# Designing a minibinder against a tRNA methyltransferase

A proline flanked by a phenylalanine and a leucine marks a surface loop of the tRNA (cytidine(34)-2'-O)-methyltransferase from Alphaproteobacteria. This loop and its neighbours form the site for a 93-residue minibinder. All structures and binding effects described here come from computation, and none is a laboratory measurement.

Target sequence: MVGSLIMRIALFQPGIPQNVGACIRLTACFGLGLDVIEPCSFPLNDKSLKRAALDYGSLSHLTRHDSWETFLKAPERVDGRLLLFTTKGATPFHRFSFEPGDTLLFGNESRGAPEEVHAAAHGRIVIPIRPEARSMNLATTAAMALGEALRQTGGFPEAG

Starting binder: YDYSELFKKYVKYEREVDKQKEEAKKNGKPFDKKLNKEDAKKLYEMILNAQKKFEEEYEAEDKEKLSDDEKQEFEHPKIYLKETAEEVKEALQ

Co-folded model of the target and the binder:
């Protein structure tokens, strides 16, 4: 299959290197793209990323974007939907219909996403958790979101 | 304090230095540290100022009110400020 779009995970200005590292491994395991949108609260260089990914290997699927505007115009995602994971005005992820070219966008661990990011999103999605619980870890949230999206779109690799 | 802009400047500096090292190697020449001395000096002073700002904020912060992610994000700059300061300081020698 020579598909034109593949599913991507995008991280908006992440502040914790370990979450980026986990997402590097996650997206690599499924042959997906990963977008990291600067600025970040740590040097977004190979040394920091290798440390965070526990020397996982290739970073070739990772694209670093100097700004939100650069990311919005990126050719590899511009023709797909941009789906923001947020608690604000969102559809539960198990009721949302995913498509193969979707970009699953996650905000900063503590600040979330600013209004301009919300305004650009084609959809807002939430992973429902118990009301008394505090938020989930960014990488865990991304993994759960990806699991449901791949289940819906048939994007899991064949048993192997 | 906005460490993100500082680290962006550091990464840009690092990429330029790496580019120059590759060019020197391609030409069979030793790397000339003087090419970046002014940029390195300016960046080093910015990093030292950021370390002072970090210490002031760290001493003033009510850390018991932060979530676990907020604590990590609040504390991570110390490690990276130290590392980048050491890297840039070597370039000035």
């Amino acid at each position: 299959m020579v598909g034109s779009l593949i599913m991507r995970i995008a991280l908006f200005q992440p502040g914790i290197p370990q979450n980026v590292g986990a997402c590097i491994r996650l997206t690599a395991c499924f042959g997906l793209g990963l977008d990291v949108i600067e600025p970040c609260s740590f040097p977004l260089n190979d040394k920091s990323l290798k440390r965070a990914a526990l020397d996982y290997g290739s970073l070739s699927h990772l694209t670093r974007h100097d700004s939100w505007e650069t990311f919005l115009k990126a050719p590899e995602r511009v023709d797909g939907r941009l789906l923001l994971f947020t608690t604000k005005g969102a559809t539960p992820f198990h009721r949302f219909s995913f498509e193969p070219g979707d970009t699953l966008l996650f905000g900063n661990e503590s600040r979330g996403a600013p209004e301009e990011v919300h305004a650009a999103a084609h959809g807002r999605i939430v992973i429902p958790i118990r009301p008394e619980a505090r938020s989930m870890n960014l990488a865990t949230t991304a993994a759960m979101a990806l699991g449901e999206a791949l289940r819906q779109t048939g994007g899991f690799p064949e048993a192997g | 304090y906005d460490y993100s802009e500082l680290f962006k400047k550091y990464v840009k500096y690092e990429r330029e230095v790496d580019k120059q090292k590759e060019e020197a190697k391609k030409n069979g020449k030793p790397f000339d540290k003087k090419l970046n001395k002014e940029d390195a000096k300016k960046l080093y002073e910015m990093i030292l100022n950021a370390q002072k700002k970090f210490e002031e904020e760290y001493e003033a912060e009510d850390k018991e009110k932060l979530s676990d992610d907020e604590k990590q994000e609040f504390e991570h700059p110390k490690i990276y400020l130290k590392e980048t300061a050491e890297e840039v300081k070597e370039a000035l020698q």

The binder meets the target with helices 1 and 3. On helix 1, Phe7, Tyr10 and Val11 gather around the target's Pro43. On helix 3, Tyr80 lies against the same proline, while Asp69, Gln72, Glu73 and His76 cover the target's Gly15–Pro17 stretch. Each trial makes substitutions in the running best, initially the starting binder, and is compared with it.

## Trial 1: F7W

F7W leaves predicted binding about the same. Like the helix 1 phenylalanine it replaces, tryptophan rests against the target's Ser41, Phe42 and Pro43. It adds a hydrogen bond to the Ser41 backbone, but the binder's Lys8 loses its bond to the backbone of target Asp66. Gain and loss may cancel, and Phe7 stays.

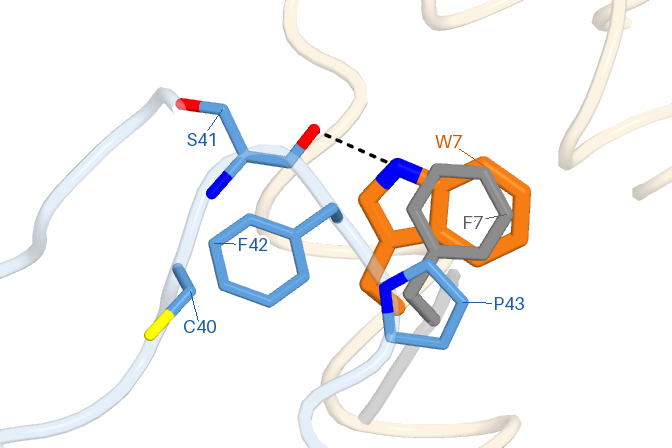
F7W beside target Cys40, Ser41, Phe42 and Pro43, with the old side chain gray, the new one orange and target residues blue. These views use one predicted model apiece and draw its polar contacts as dashes; the text goes by what most predictions agree on, which may be fewer bonds.

## Trial 2: E70D and T84H

With E70D and T84H, the design ranks far lower. Both helix 3 residues originally just graze the target, Glu70 at Ser110 and Thr84 at Pro43. The variant has no reliable modelled pose, and the slight original contacts do not explain the drop. Neither substitution is kept.

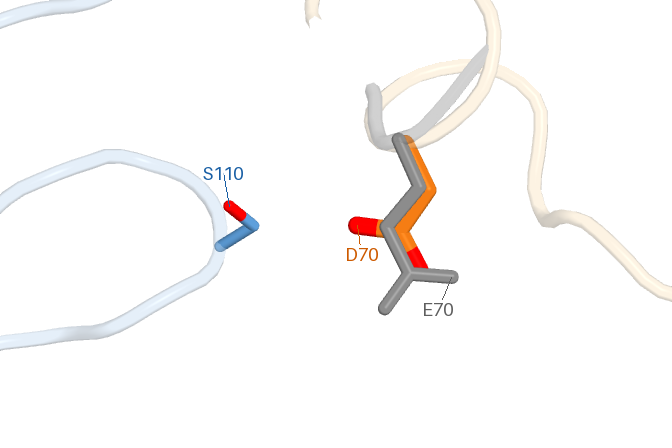
E70D near target Ser110, with the variant laid onto the earlier design's pose.

## Trial 3: F7L and D69E

Together, F7L and D69E are predicted to diminish binding. Leucine removes the flat ring that lies on the target's Ser41–Pro43 segment, while glutamate lengthens a helix 3 side chain that touches target Ile16. Either could disturb the fit, but the variant cannot be placed with confidence. Both are discarded.

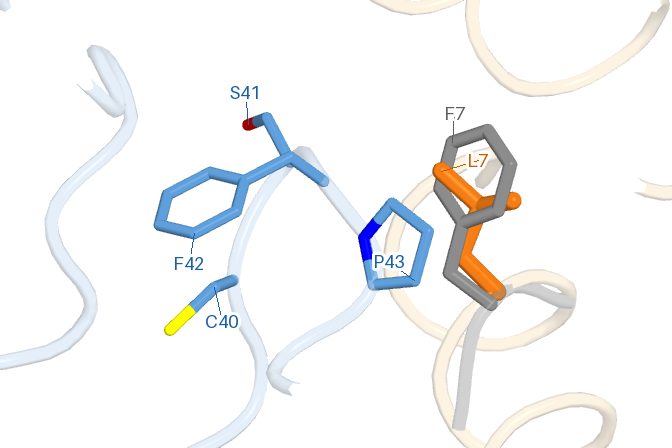
F7L beside target Cys40, Ser41, Phe42 and Pro43.

## Trial 4: E14S and E73Q

Predicted binding is weaker with E14S and E73Q. In the running best, Glu14 hydrogen-bonds to the target's Asn45, and Glu73 to its Asn108 and Ser110. Serine shortens the first side chain, and glutamine neutralizes the second, which sits near the like-charged target Glu109. Any relief of repulsion may be outweighed by disturbed hydrogen bonds, though no dependable pose shows this. Both glutamates stay.

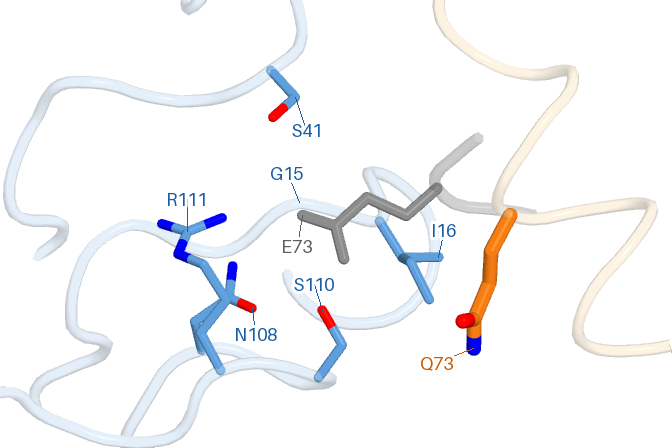
E73Q among target Gly15, Ile16, Ser41, Asn108, Ser110 and Arg111, with the variant laid onto the earlier design's pose.

## Trial 5: F7I

F7I ranks lower, with an uncertain binding pose. Isoleucine is hydrophobic, but it branches near the backbone and has no flat face to offer the target's Phe42 and Pro43. Since tryptophan is tolerated, this position appears to want an aromatic ring. Phe7 is retained.

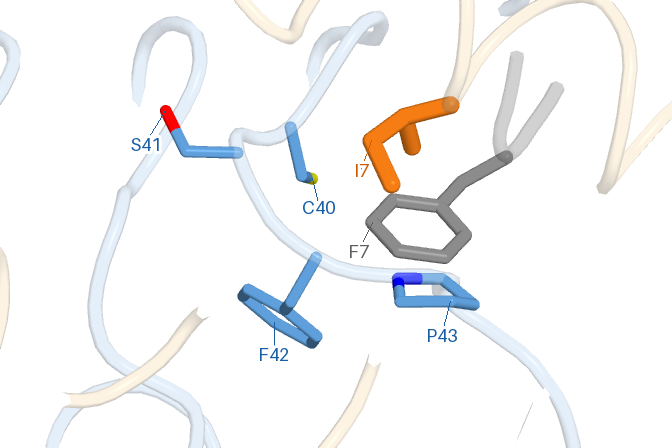
F7I beside target Cys40, Ser41, Phe42 and Pro43.

## Trial 6: F7W and Q72D

Combining F7W with Q72D makes little difference to predicted binding. Trp7 again bonds to the target's Ser41 backbone, and the binder's Lys8 again loses its bond to target Asp66. On helix 3, the shorter Asp72 only brushes target Ile16, where glutamine sat snugly, and His76 gains a hydrogen bond to the target's Gly15 backbone. F7W alone ranks similarly, so the Gln72 contact seems replaceable. The running best is unchanged.

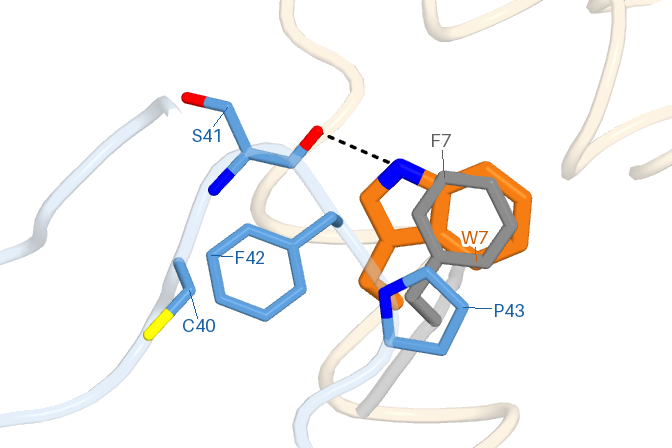
F7W, from the variant also carrying Q72D, beside target Cys40, Ser41, Phe42 and Pro43.

## Trial 7: E5I and F7K

E5I with F7K is predicted to diminish binding sharply, and no trustworthy pose emerges. Glu5 only skims the target's Pro39, whereas Phe7 covers a largely nonpolar patch. Putting a flexible, charged lysine on that patch is the likelier cause, although the pair does not isolate it. Both are dropped.

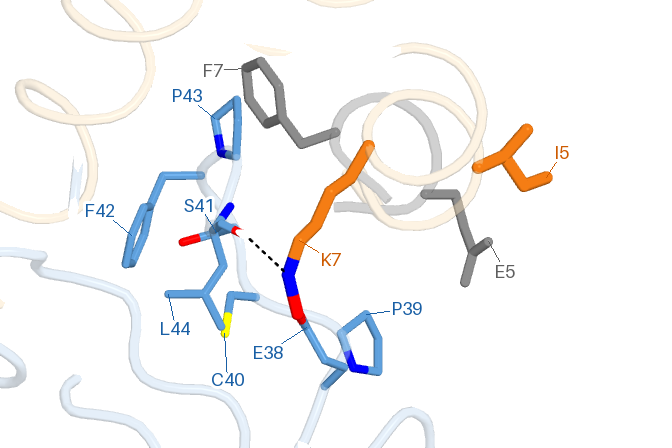
F7K and E5I near target Glu38, Pro39 and Cys40 through Leu44.

## Trial 8: V11D and Y80M

The variant with V11D and Y80M ranks far lower. Val11 and Tyr80 approach the target's Pro43 from different helices, and Tyr80 also touches target Pro17 and Phe42. Aspartate brings charge to this nonpolar cluster, and methionine removes a ring from it. Either could explain why no convincing pose is found, and neither is carried forward.

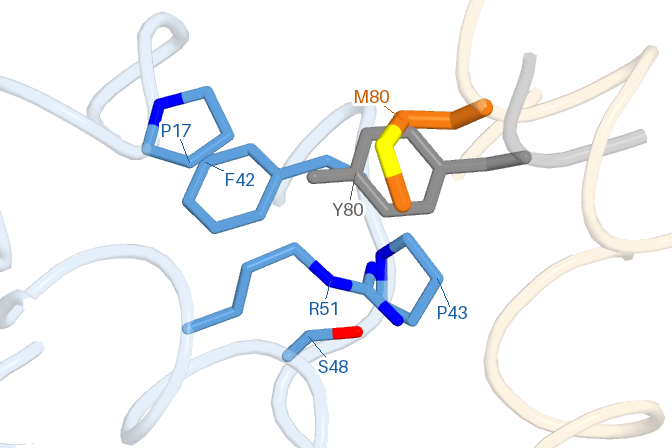
Y80M among target Pro17, Phe42, Pro43, Ser48 and Arg51.

## Trial 9: S4H and E14S

S4H and E14S leave the ranking essentially unchanged. Ser4, early in helix 1, touches the target's Pro39 and hydrogen-bonds to its Cys40 backbone. Histidine gives up that bond and leans on target Glu38 and Pro39, while Ser14 scarcely reaches target Asn45. Elsewhere, the binder's Val11 gains contact with Asn45 and its Asp69 with Glu109, but its Lys8 loses the bond to Asp66.

The tolerance of E14S here casts suspicion on E73Q in trial 4, unless His4 is compensating. The starting binder remains the running best.

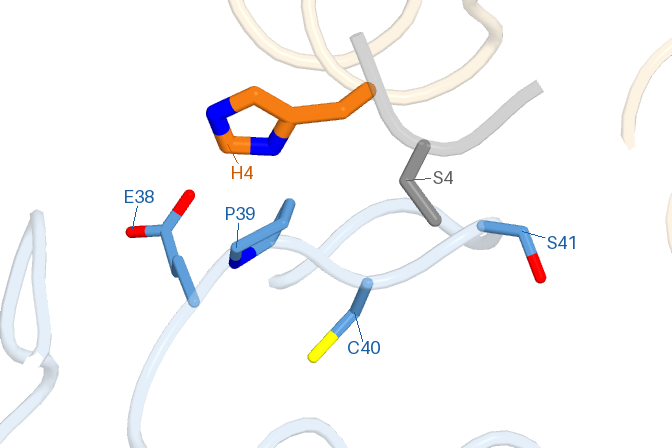
S4H beside target Glu38, Pro39, Cys40 and Ser41.

## Trial 10: S4G and T84N

S4G with T84N is predicted to boost binding. Glycine surrenders the hydrogen bond to target Cys40 and makes only glancing contact there, while Asn84, like threonine, hardly touches target Pro43. The new contacts lie elsewhere: the binder's Lys8 settles against target Glu38 and Asp66, and its Val11 against Asn45. Removing a side chain may let helix 1 seat better, but neither substitution can be credited alone. This variant becomes the running best.

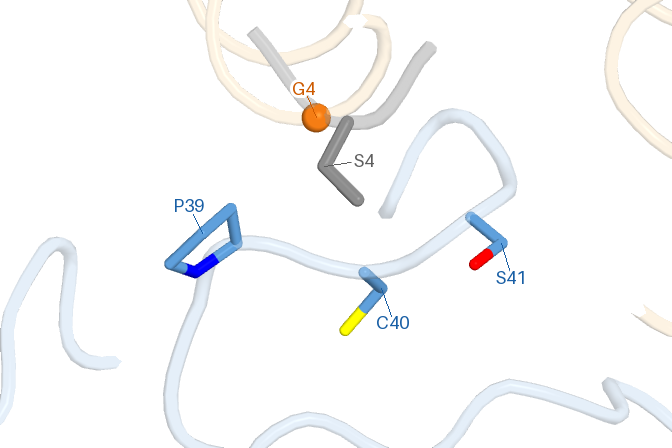
S4G beside target Pro39, Cys40 and Ser41.

## Trial 11: E14D

With E14D, predicted binding is weaker. One methylene shorter than glutamate, aspartate loses the hydrogen bond and close contact with target Asn45. The binder's Glu73 also loses a bond it makes to target Ser41 in the running best. Because serine is tolerated in trial 9, length may not be the whole explanation: keeping a charge without its bonding partner could be costly. Glu14 stays.

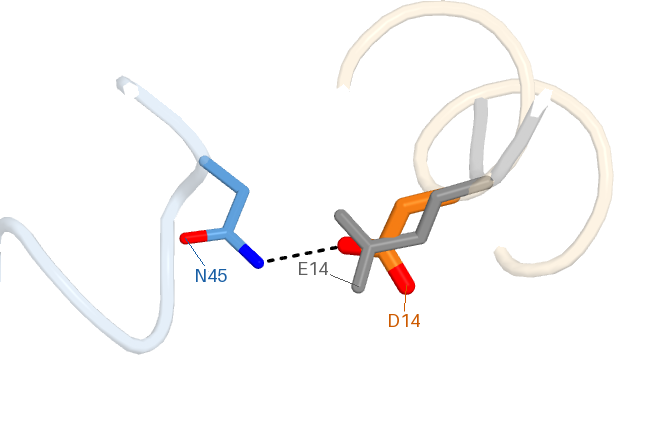
E14D beside target Asn45.

## Trial 12: N84Y

N84Y ranks far lower. Where asparagine makes only slight contact, tyrosine presses against the target's Pro43 and hydrogen-bonds to its Asn45, so the contacts do not explain the result. Histidine at this position is also part of a much lower-ranked variant, which suggests that bulky rings fit poorly here. Asn84 is retained.

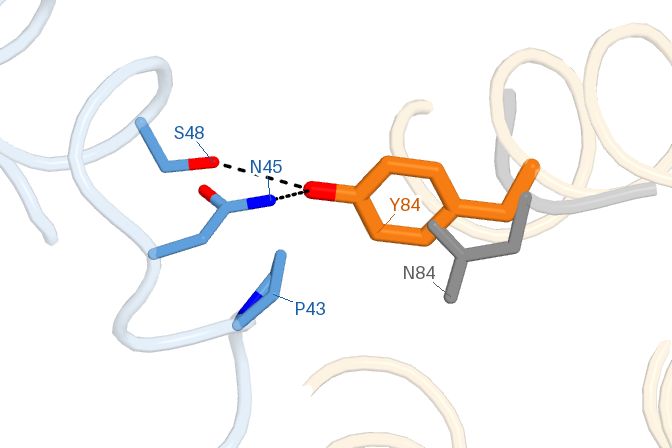
N84Y near target Pro43, Asn45 and Ser48.

## Trial 13: K8N and Y10H

Predicted binding is much weaker with K8N and Y10H. Lys8 reaches the target's acidic Glu38 and Asp66 as well as Pro39, whereas the short, neutral asparagine reaches only Pro39. Tyr10 by now just brushes target Pro43 and Asn45, and histidine makes no lasting contact.

The binder's Arg15 gains a salt bridge with target Glu38, but its Val11 and Glu14 lose their packing against Asn45, as does its Glu70 against Ser110. The pattern suggests a loosened interface, and both substitutions are discarded.

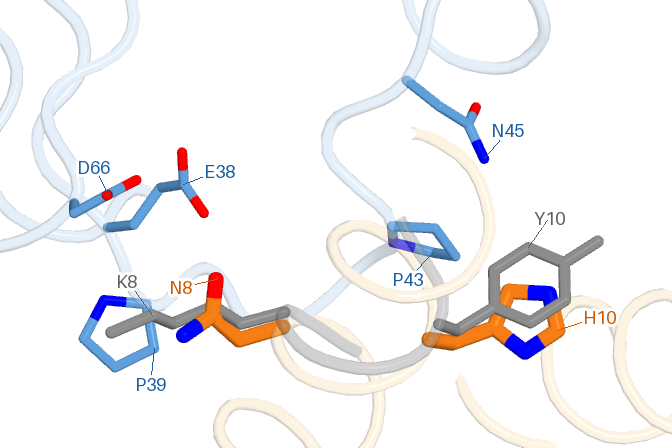
K8N and Y10H near target Glu38, Pro39, Pro43, Asn45 and Asp66.

## Trial 14: Y80L

Y80L is predicted to diminish binding greatly, leaving the pose unresolved. Tyr80 lays its ring against the target's Phe42 and Pro43, and aromatic faces pair well with both phenylalanine and proline. Leucine presumably cannot cover the same surface, which also fits the result with methionine in trial 8. Tyr80 stays.

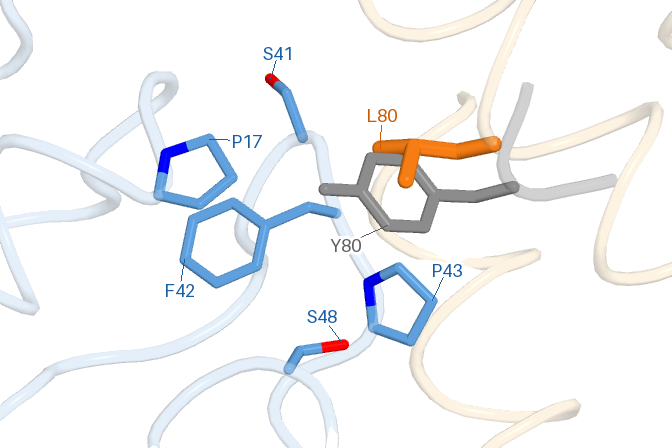
Y80L among target Pro17, Ser41, Phe42, Pro43 and Ser48.

## Trial 15: P77K

P77K ranks higher. Both proline and lysine merely graze target Ser41, so the effect is probably indirect. Proline lacks the backbone NH needed for regular helical hydrogen bonding, and replacing it may relax helix 3.

Neighbouring contacts do shift: the binder's His76 gains a hydrogen bond to target Gln18, and its Tyr80 reaches Ser48. The binder's Glu73 loses its bond to target Asn108 but escapes the like charge of Glu109. Lys77 joins Gly4 and Asn84 in the running best.

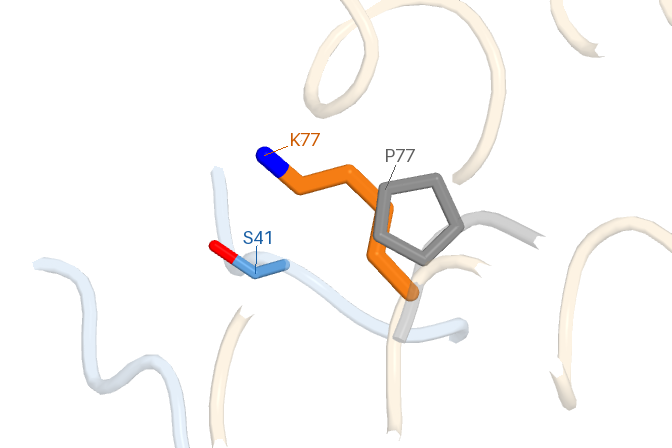
P77K beside target Ser41.

## Trial 16: E14Q and H76F

With E14Q and H76F, predicted binding is far weaker. Gln14 keeps the hydrogen bond to target Asn45 but loses the close packing. Phe76 spreads over target Ile16, Pro17 and Gln18, yet cannot make histidine's hydrogen bond to Gln18. The binder's Tyr10 gains contact with target Pro43. Polar interactions may matter more than the added nonpolar contact, though the two substitutions cannot be separated. Neither is kept.

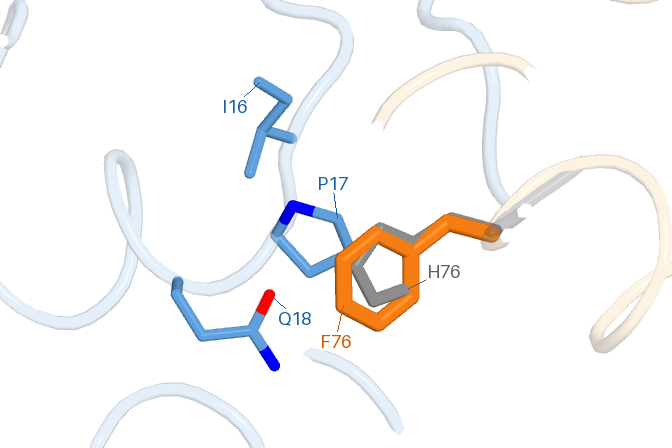
H76F beside target Ile16, Pro17 and Gln18.

## Trial 17: Y1M and D69N

Y1M with D69N ranks far lower and yields no dependable pose. Tyr1, in the binder's terminal loop, has no stable target contact, while Asp69 lies against target Ile16 and Glu109. Removing a negative charge beside a glutamate would ordinarily seem harmless, so the contacts leave the drop unexplained. Both are discarded.

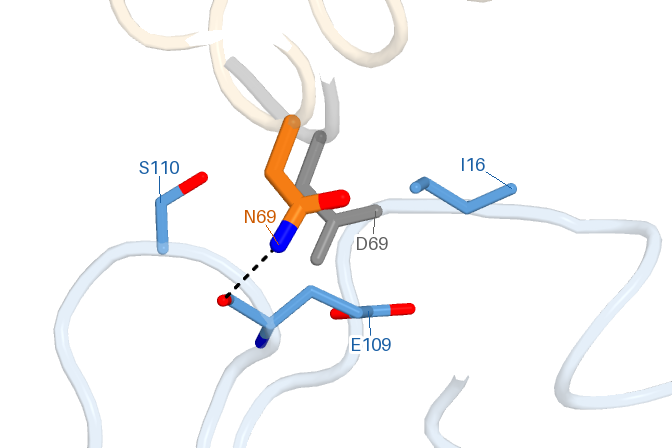
D69N near target Ile16, Glu109 and Ser110.

## The design with S4G, P77K and T84N

The best design overall comes from trial 15. It ranks far higher than the starting binder, and its interface is predicted with confidence.

Final binder: YDYGELFKKYVKYEREVDKQKEEAKKNGKPFDKKLNKEDAKKLYEMILNAQKKFEEEYEAEDKEKLSDDEKQEFEHKKIYLKENAEEVKEALQ

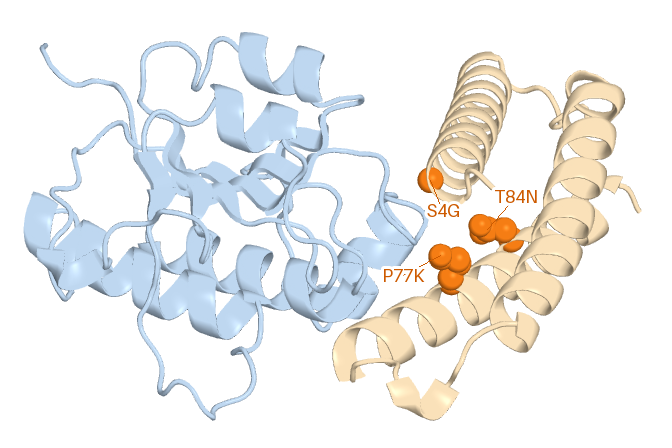
The final complex, with the target pale blue, the binder pale orange and the side chains that differ from the start shown as orange spheres.

## What this target wants from a binder

The predictions favor a nonpolar centre on the target's Phe42 and Pro43, with aromatic rings at binder positions 7 and 80 and valine alongside at 11. Phenylalanine or tryptophan serves at 7, and tyrosine at 80.

Around that centre, they favor keeping the polar partners, although most are changed only in pairs. The binder's Lys8 meets target Glu38 and Asp66, its Glu14 bonds to Asn45, and its His76 to Gln18, while its Asp69 rests on Ile16. In the final model, binder Glu73, Glu83 and Glu87 form salt bridges with target Arg111, Arg51 and Lys47, respectively.

At the margins, the predictions favor glycine at binder position 4 together with asparagine at 84, and lysine over proline at 77. They disfavor nonaromatic side chains at 7 and 80, aspartate at 14 and a bulky ring at 84. The predicted gains come from positions that hardly touch the target in the final design, apparently by improving how their neighbours sit.